# Fitting a minibinder to an acidic face of Hsp20

How can a small helical protein hold on to a surface crowded with carboxylates? This site on the heat shock protein Hsp20 from Haloterrigena mixes aspartates and glutamates, which are costly to strip of water, with a few hydrophobic side chains and accessible backbone groups.

Target sequence: MSALRAALQDLSEDVFFDLLESEDAYLLVLDVPGVSADSLEAAVDDGRLSIEAHREKDPADDYQYLEENRSLFLDIELPLPADAVGTETEAVVERGVLELTLPKTSATGETTIDVVEEDS

Starting binder, 73 residues: GYENEERIVELFKQARRAYRRAIKENYSEEAVEELASILREFVSYVGYKELERSFKHLRRNKKFMERVMKEVQ

Backbone model:
């Protein structure tokens, strides 16, 4: 958790975000204007969430930039919380907002002890 | 838009993969050369300012990225 928060604080220089928690999941909300589902890829590998996005910027031929501050790409890599099930992460992009649902392990906070009869 | 957009998108993806590999290889000289080669081509299409804007978060290891950028220039 602390590693994720630190990474998100660094990200906040370029991308606004909210991080939310429920009993069963984390929700990460990122502002990604100009990005659609077709131009975004998200993956989990080795406990890390990677997001690669291509921002659709105005490609009009008749304009020249006087100021260019929005990047063509968003390049985001975040460490997952230890209790997140990365392979069940869901991503939804709508109207330039990315929502990532990171389910928690179902056994978090409960330990079941198997009681067996020994037949020795 | 951008001429060679498909190639530029592919170069972006290749650069991200090369950086992740560099982490796993403890920032070897081969990793420097691989990433620099990709970024050199990327810069040839969109320039250094776009490199800075698009790869800001790959710069977490500033020492490694300084080595790479020397090879790009």
């Amino acid at each position: 958790m602390s590693a994720l928060r630190a990474a998100l604080q660094d990200l906040s220089e370029d991308v606004f975000f909210d991080l939310l928690e429920s009993e069963d999941a984390y929700l990460l909300v990122l502002d990604v204007p100009g990005v659609s589902a077709d131009s975004l890829e998200a993956a989990v590998d080795d406990g890390r969430l990677s997001i690669e996005a291509h921002r659709e910027k105005d490609p009009a031929d008749d304009y020249q930039y006087l100021e260019e501050n929005r990047s063509l790409f968003l390049d985001i890599e975040l460490p997952l919380p230890a209790d997140a099930v990365g392979t069940e992460t869901e991503a939804v992009v709508e109207r330039g907002v990315l929502e990532l649902t990171l389910p928690k392990t179902s056994a978090t906070g409960e330990t079941t002890i198997d009681v067996v009869e020994e037949d020795s | 838009g951008y001429e060679n957009e498909e190639r530029i998108v592919e170069l972006f993806k290749q650069a991200r993969r090369a950086y992740r590999r560099a982490i796993k290889e403890n920032y070897s000289e081969e990793a420097v050369e691989e990433l620099a080669s990709i970024l050199r081509e990327f810069v040839s299409y969109v320039g250094y300012k776009e490199l800075e804007r698009s790869f800001k978060h790959l710069r977490r290891n500033k020492k490694f990225m300084e080595r790479v950028m020397k090879e790009v220039q």

All structures and outcomes here are computed rather than measured, so the effect of each mutation is a prediction. Each candidate is built on and compared with the baseline, the best design so far.

At the start, the binder's Ile8, Val9, Phe12 and Phe42 gather around target Phe73, while several basic side chains reach for the target's acids.

## 1. Arg16His and His57Ala

Evaluated together, Arg16His and His57Ala are predicted to help binding. In helix 1, His16 replaces arginine's salt bridges to target Glu52 and Asp75 with hydrogen bonds. In helix 4, His57 contacts target Leu11 and Asp14, whereas Ala57 lies against target Asp75, Ile76 and Glu77 and bonds to Asp75 backbone to backbone. The backbone of binder Leu58 also gains a bond to that aspartate.

A small side chain may let the chains approach more closely, but neither mutation can be credited alone. Both enter the baseline.

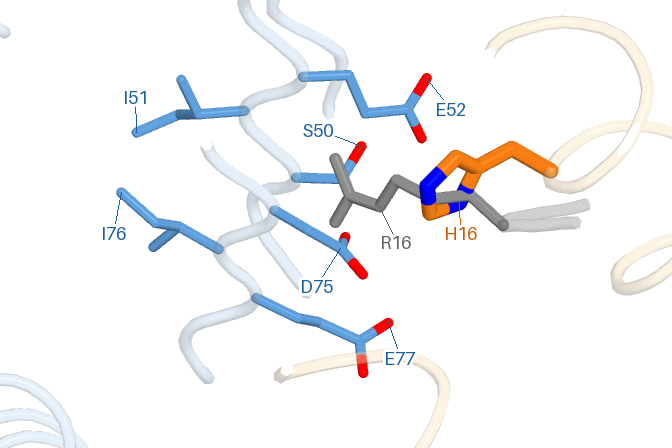
Arg16His near target Glu52 and Asp75, with the old side chain gray, the new one orange and target residues blue. Throughout, dashed lines are the polar contacts of just the one model drawn; the discussion ignores those that don't recur across predictions.

## 2. Val46Gln

Given Val46Gln, the binder is expected to bind worse. Val46, in helix 2, rests against target Leu72, which glutamine only grazes, and binder Ala57 loses its backbone pairing with target Asp75. A polar amide is probably a poor partner for leucine. Valine stays.

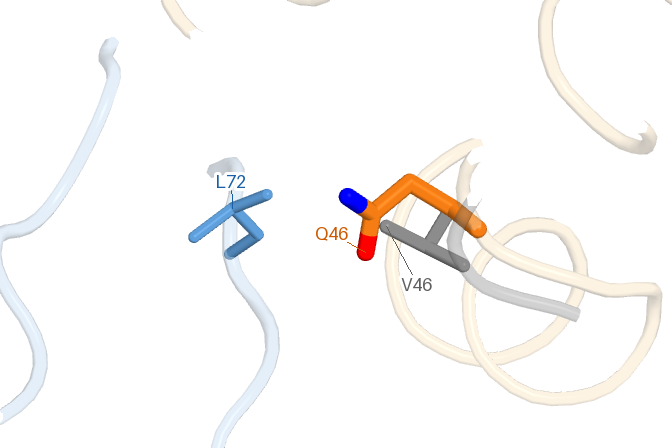
Val46Gln beside target Leu72.

## 3. Arg60Lys

For Arg60Lys, we'd expect stronger binding than the baseline's. Arginine at this helix 4 position hardly reaches target Glu77, while lysine forms a salt bridge with target Asp10. Since the charge is unchanged, the gain probably comes from placing it better. Lys60 is carried forward.

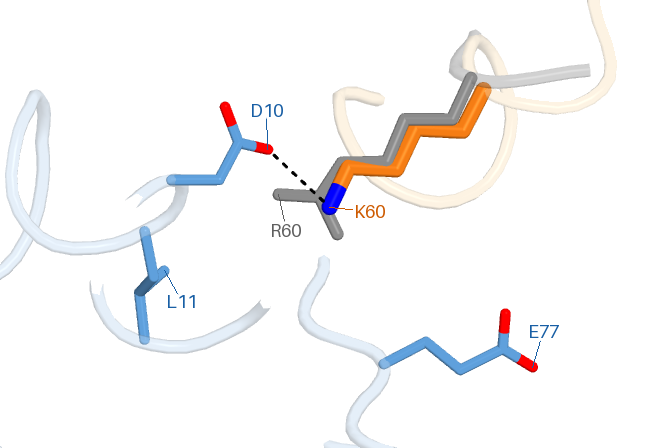
Arg60Lys with target Asp10, Leu11 and Glu77.

## 4. Ile8Lys and Phe42His

The candidate with Ile8Lys and Phe42His is predicted to bind far more weakly. The original residues, from helices 1 and 2, both press against target Phe73; the mutant cannot be placed reliably on the target. Adding charge and polarity plausibly disrupts this hydrophobic cluster. Neither mutation is kept.

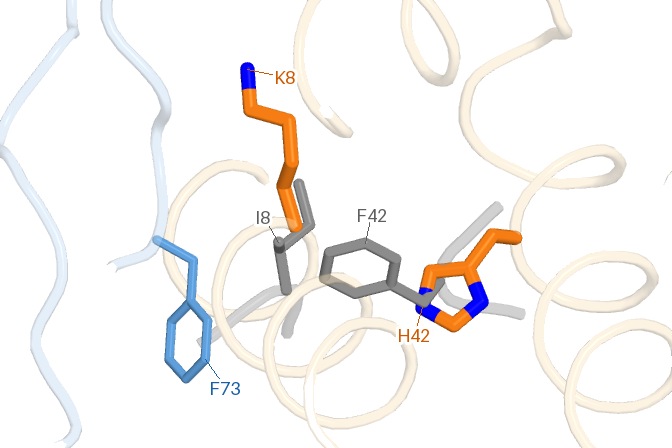
Ile8Lys and Phe42His around target Phe73.

## 5. Glu5Arg and Phe55Tyr

Introduce Glu5Arg and Phe55Tyr, and predicted binding declines steeply. In helix 1, position 5 trades a hydrogen bond and packing with target His54 for a salt bridge to target Glu56. Binder loop residue 55 loses its faint contact with target Asp75. Even on an acidic target, a new salt bridge does not guarantee a gain. The pair is dropped.

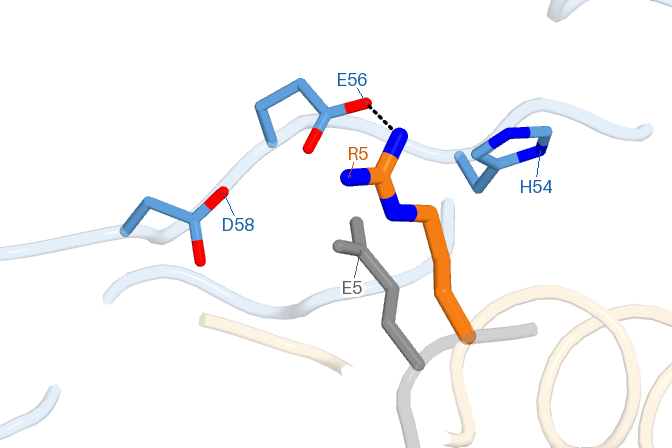
Glu5Arg near target His54, Glu56 and Asp58.

## 6. Gly1Ala and Arg20Met

For predicted binding, Gly1Ala with Arg20Met is strongly detrimental. The binder's first residue loses a backbone hydrogen bond to target Asp58, and neutral Met20, in helix 1, cannot keep arginine's salt bridge to target Glu52. Binder His16 also loses its bond to that glutamate. Either mutation could be responsible, and the baseline stands.

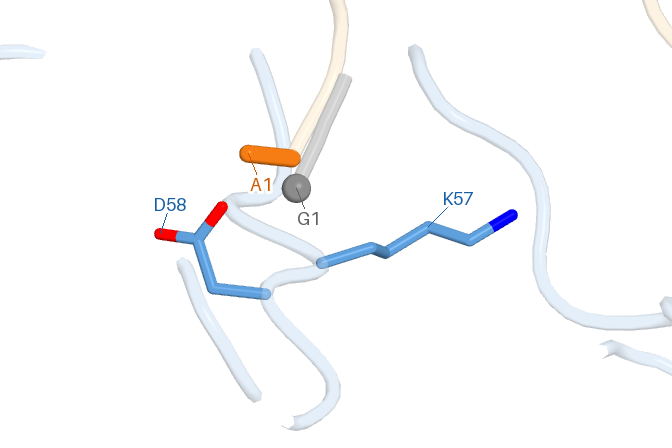
Gly1Ala beside target Lys57 and Asp58.

## 7. Ala57Phe and Leu58Val

When modelled, Ala57Phe and Leu58Val hurt binding badly. Both positions lose their backbone hydrogen bonds to target Asp75, and binder Lys56 lets go of target Asp14. The bulky ring may prevent close approach, or the β-branched valine may unsettle helix 4. Both are discarded.

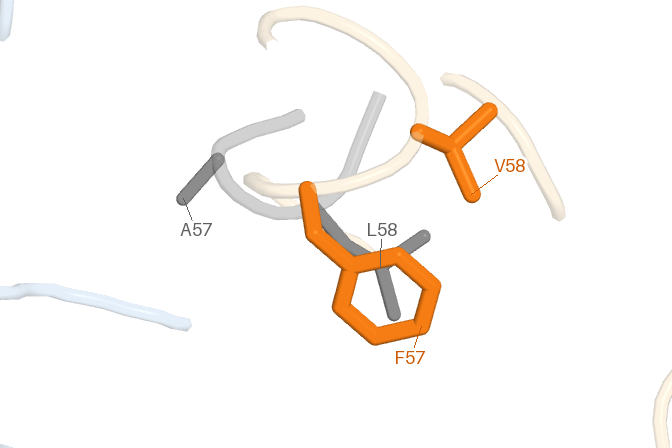
Ala57Phe and Leu58Val, with the old binder laid onto the new pose.

## 8. His16Arg and Ala57Arg

With His16Arg and Ala57Arg, the binder is expected to bind worse. Arg16 regains salt bridges to target Glu52 and Asp75, and Arg57 bridges to target Asp75 and Glu77. However, the backbone bonds from binder residues 57 and 58 disappear, as does the salt bridge from binder Arg20. The new ion pairs apparently fail to compensate, so His16 and Ala57 remain.

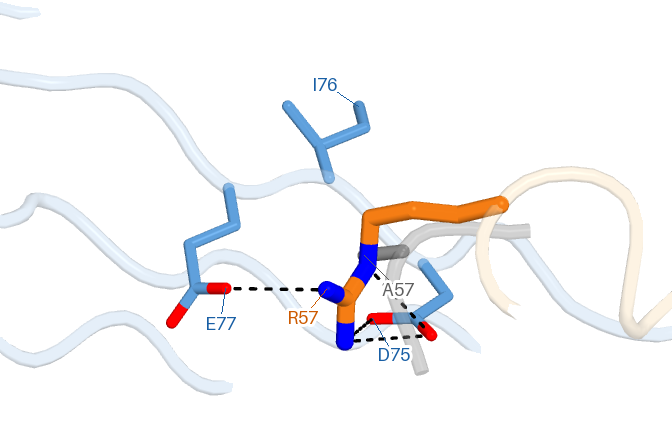
Ala57Arg against target Asp75, Ile76 and Glu77.

## 9. Lys56Arg

For Lys56Arg, we'd expect much weaker binding. Lysine, in helix 4, pairs with target Asp14; arginine keeps that bridge and also reaches target Asp10, Leu11 and Asp75. Meanwhile, binder Ala57 loses its backbone bonds to Asp75, suggesting that the extra contacts pull this segment out of position. Lysine is retained.

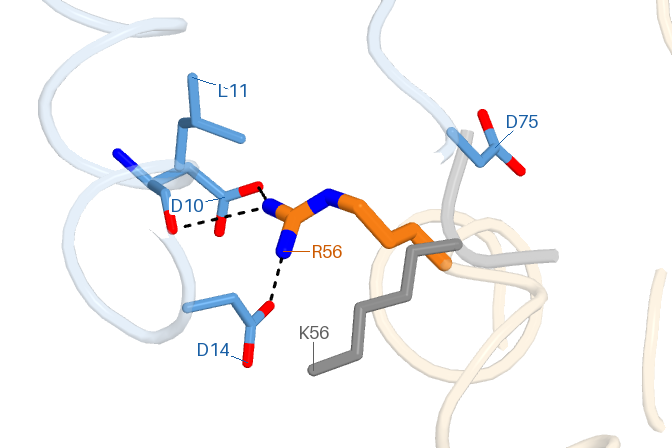
Lys56Arg among target Asp10, Leu11, Asp14 and Asp75.

## 10. Arg20Lys and Ala57Arg

The candidate with Arg20Lys and Ala57Arg is predicted to show far weaker binding. Position 20 loses its salt bridge to target Glu52. Arg57 bridges to target Glu52 and Glu77 and keeps a backbone bond to target Asp75, but the backbone-to-backbone pairing is gone, as is the bond from binder Leu58. Added charge again seems a poor substitute, and neither mutation is adopted.

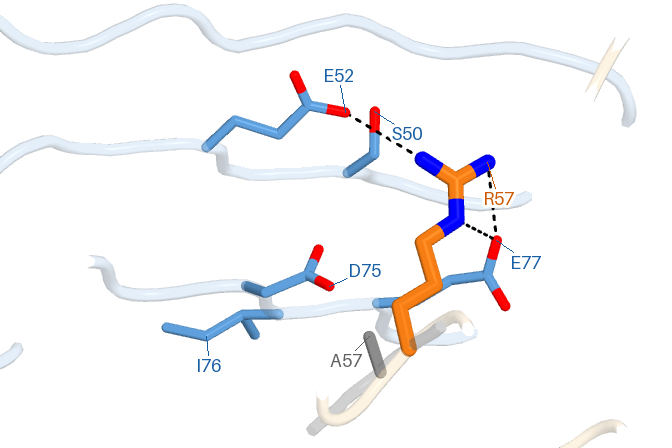
Ala57Arg near target Glu52, Asp75 and Glu77.

## 11. Val46Gln

Introduce Val46Gln, now alongside Lys60, and the result is a large predicted decline. Here valine and glutamine both only brush target Leu72, so local contacts explain little. As in candidate 2, binder Phe12 leaves target Glu52 and binder Ala57 loses its backbone pairing, hinting at a wider shift. Valine stays.

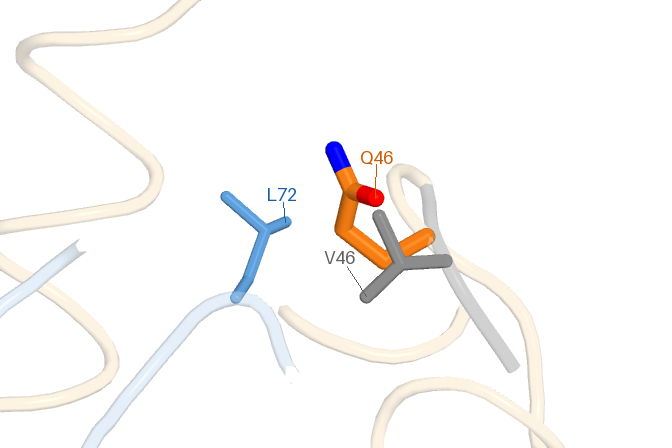
Val46Gln next to target Leu72.

## 12. Glu50Asp

For modelled binding, Glu50Asp is highly detrimental. Glu50, in helix 3, lies against target Ser71 and Leu72 and hydrogen bonds to the latter's backbone. Aspartate yields no dependable bound arrangement, perhaps because it is one methylene too short to make that bond. Glutamate is kept.

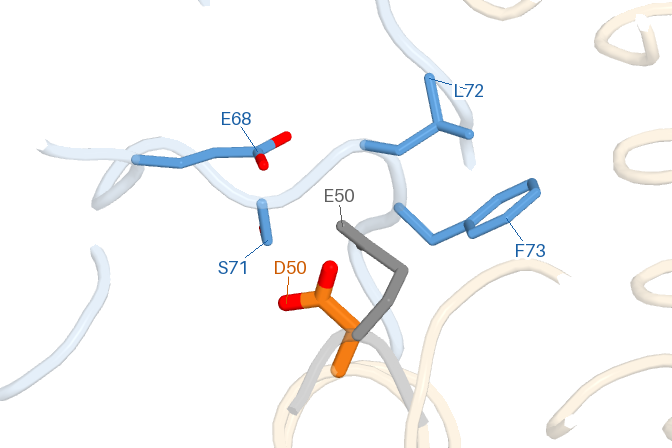
Glu50Asp with target Glu68, Ser71, Leu72 and Phe73.

## 13. Arg20Lys

Evaluated alone, Arg20Lys is predicted to hurt binding. Lysine fails to hold the salt bridge to target Glu52, which probably needs arginine's reach and broad guanidinium group. The setback is smaller than in candidate 10, suggesting that Ala57Arg adds its own cost there. Arg20 remains.

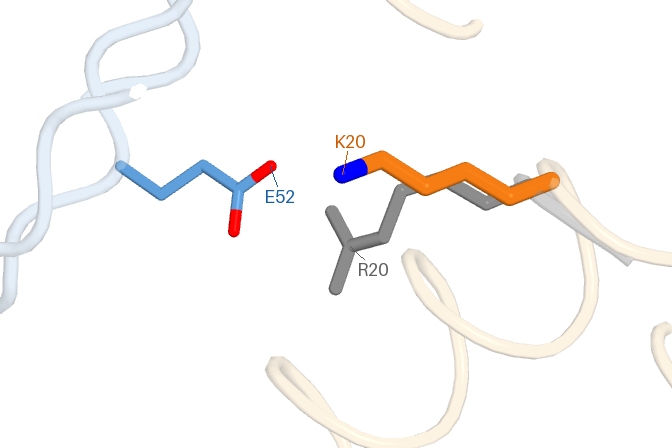
Arg20Lys near target Glu52.

## 14. Leu58Met

Given Leu58Met, the binder is expected to bind better. Both residues hydrogen bond to target Asp75 through their backbone, so the contacts do not explain the gain. Flexible, unbranched methionine may simply settle more easily in helix 4. Met58 joins the baseline.

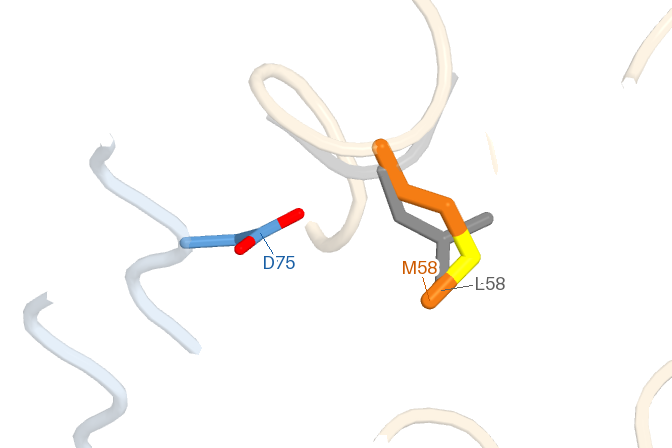
Leu58Met beside target Asp75.

## 15. Phe55Arg

For Phe55Arg, we'd expect far weaker binding. This loop phenylalanine scarcely meets target Asp75, yet with arginine the binder's placement becomes uncertain. The ring may support the binder's own structure between helices 3 and 4. It is left in place.

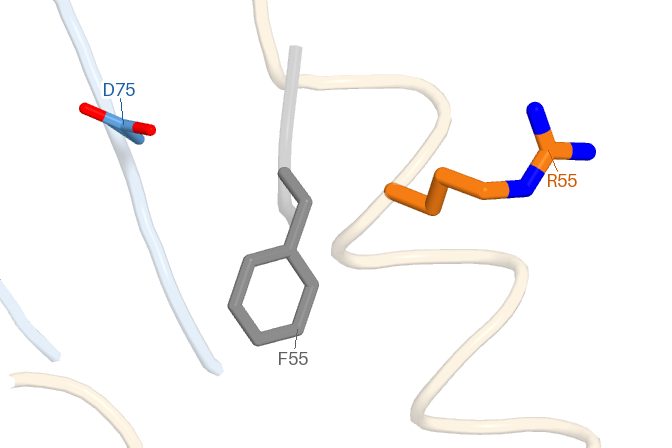
Phe55Arg near target Asp75.

## 16. Phe12Tyr and Lys60Arg

The candidate with Phe12Tyr and Lys60Arg is predicted to bind much more weakly. In helix 1, Tyr12 still packs against target Glu52 and Phe73 and adds a bond to the backbone of target Leu74. Arg60 forfeits the bridge to target Asp10. Undoing candidate 3 probably contributes, though burying a hydroxyl could also cost something. Both mutations are dropped.

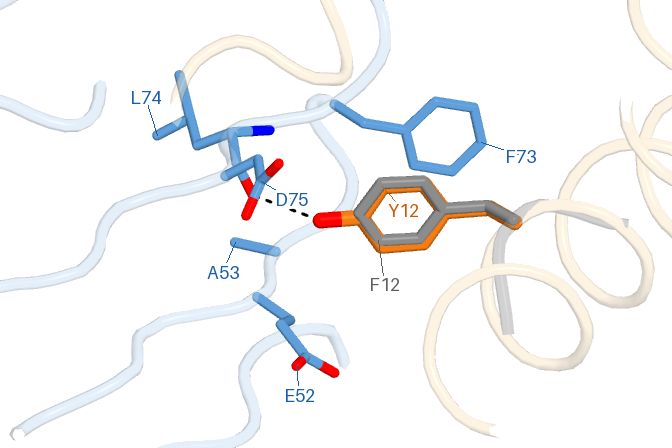
Phe12Tyr with target Glu52, Phe73 and Leu74.

## 17. Tyr2Leu and Glu50Gln

Introduce Tyr2Leu and Glu50Gln, and predicted binding declines. In the binder's opening loop, leucine keeps tyrosine's contact with target Leu72 but loses its hydrogen bond to target Glu68. Gln50 removes a like-charge pairing with that glutamate and bonds to the backbone of target Arg70 as well as Leu72. The lost tyrosine bond may outweigh these gains, but the effects cannot be separated. The baseline stands.

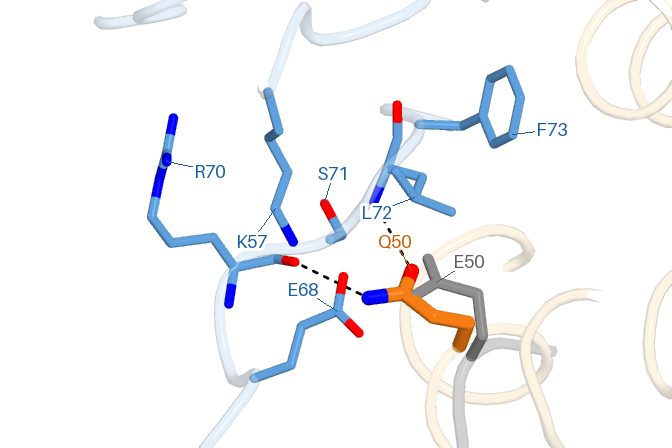
Glu50Gln near target Glu68, Arg70, Ser71 and Leu72.

## What this target wants from a binder

The best design combines Arg16His, His57Ala, Leu58Met and Arg60Lys. Its interface is confidently modelled, and it is predicted to bind far better than the start.

Final binder: GYENEERIVELFKQAHRAYRRAIKENYSEEAVEELASILREFVSYVGYKELERSFKAMRKNKKFMERVMKEVQ

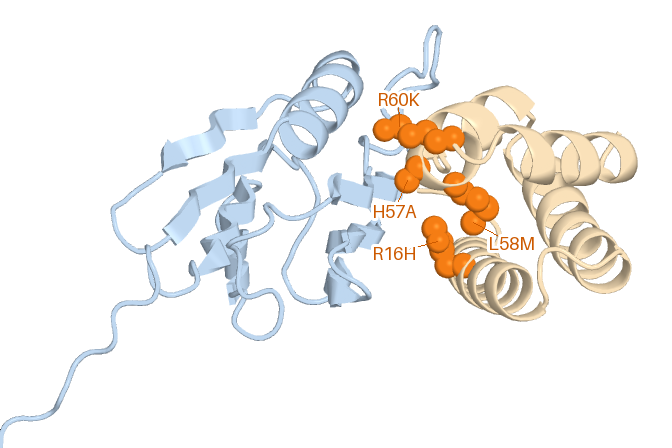
The final complex, with the target pale blue, the binder pale orange and the mutated side chains as orange spheres.

The predictions favor a hydrophobic cluster of binder Ile8, Val9, Phe12 and Phe42 around target Phe73, with Val46 and Phe55 preserved. Beside it, they favor hydrogen bonds to the target's backbone: binder Glu50 to Leu72, Ser54 to Phe73, and a small Ala57 to Asp75, followed by methionine at 58.

Around this core, the preferred polar pairs are binder His16 and Arg20 with target Glu52, binder Lys56 and Lys60 with target Asp14 and Asp10, and binder Tyr2 and Glu5 with target Glu68 and His54, although several are tested only in combination.

The predictions argue against polar residues in the cluster, bulk at binder position 57, and salt bridges gained at the expense of backbone pairing. They also distinguish side chains of equal charge, preferring arginine at 20, glutamate at 50 and lysine at 56 and 60, so reach and shape deserve as much attention as charge.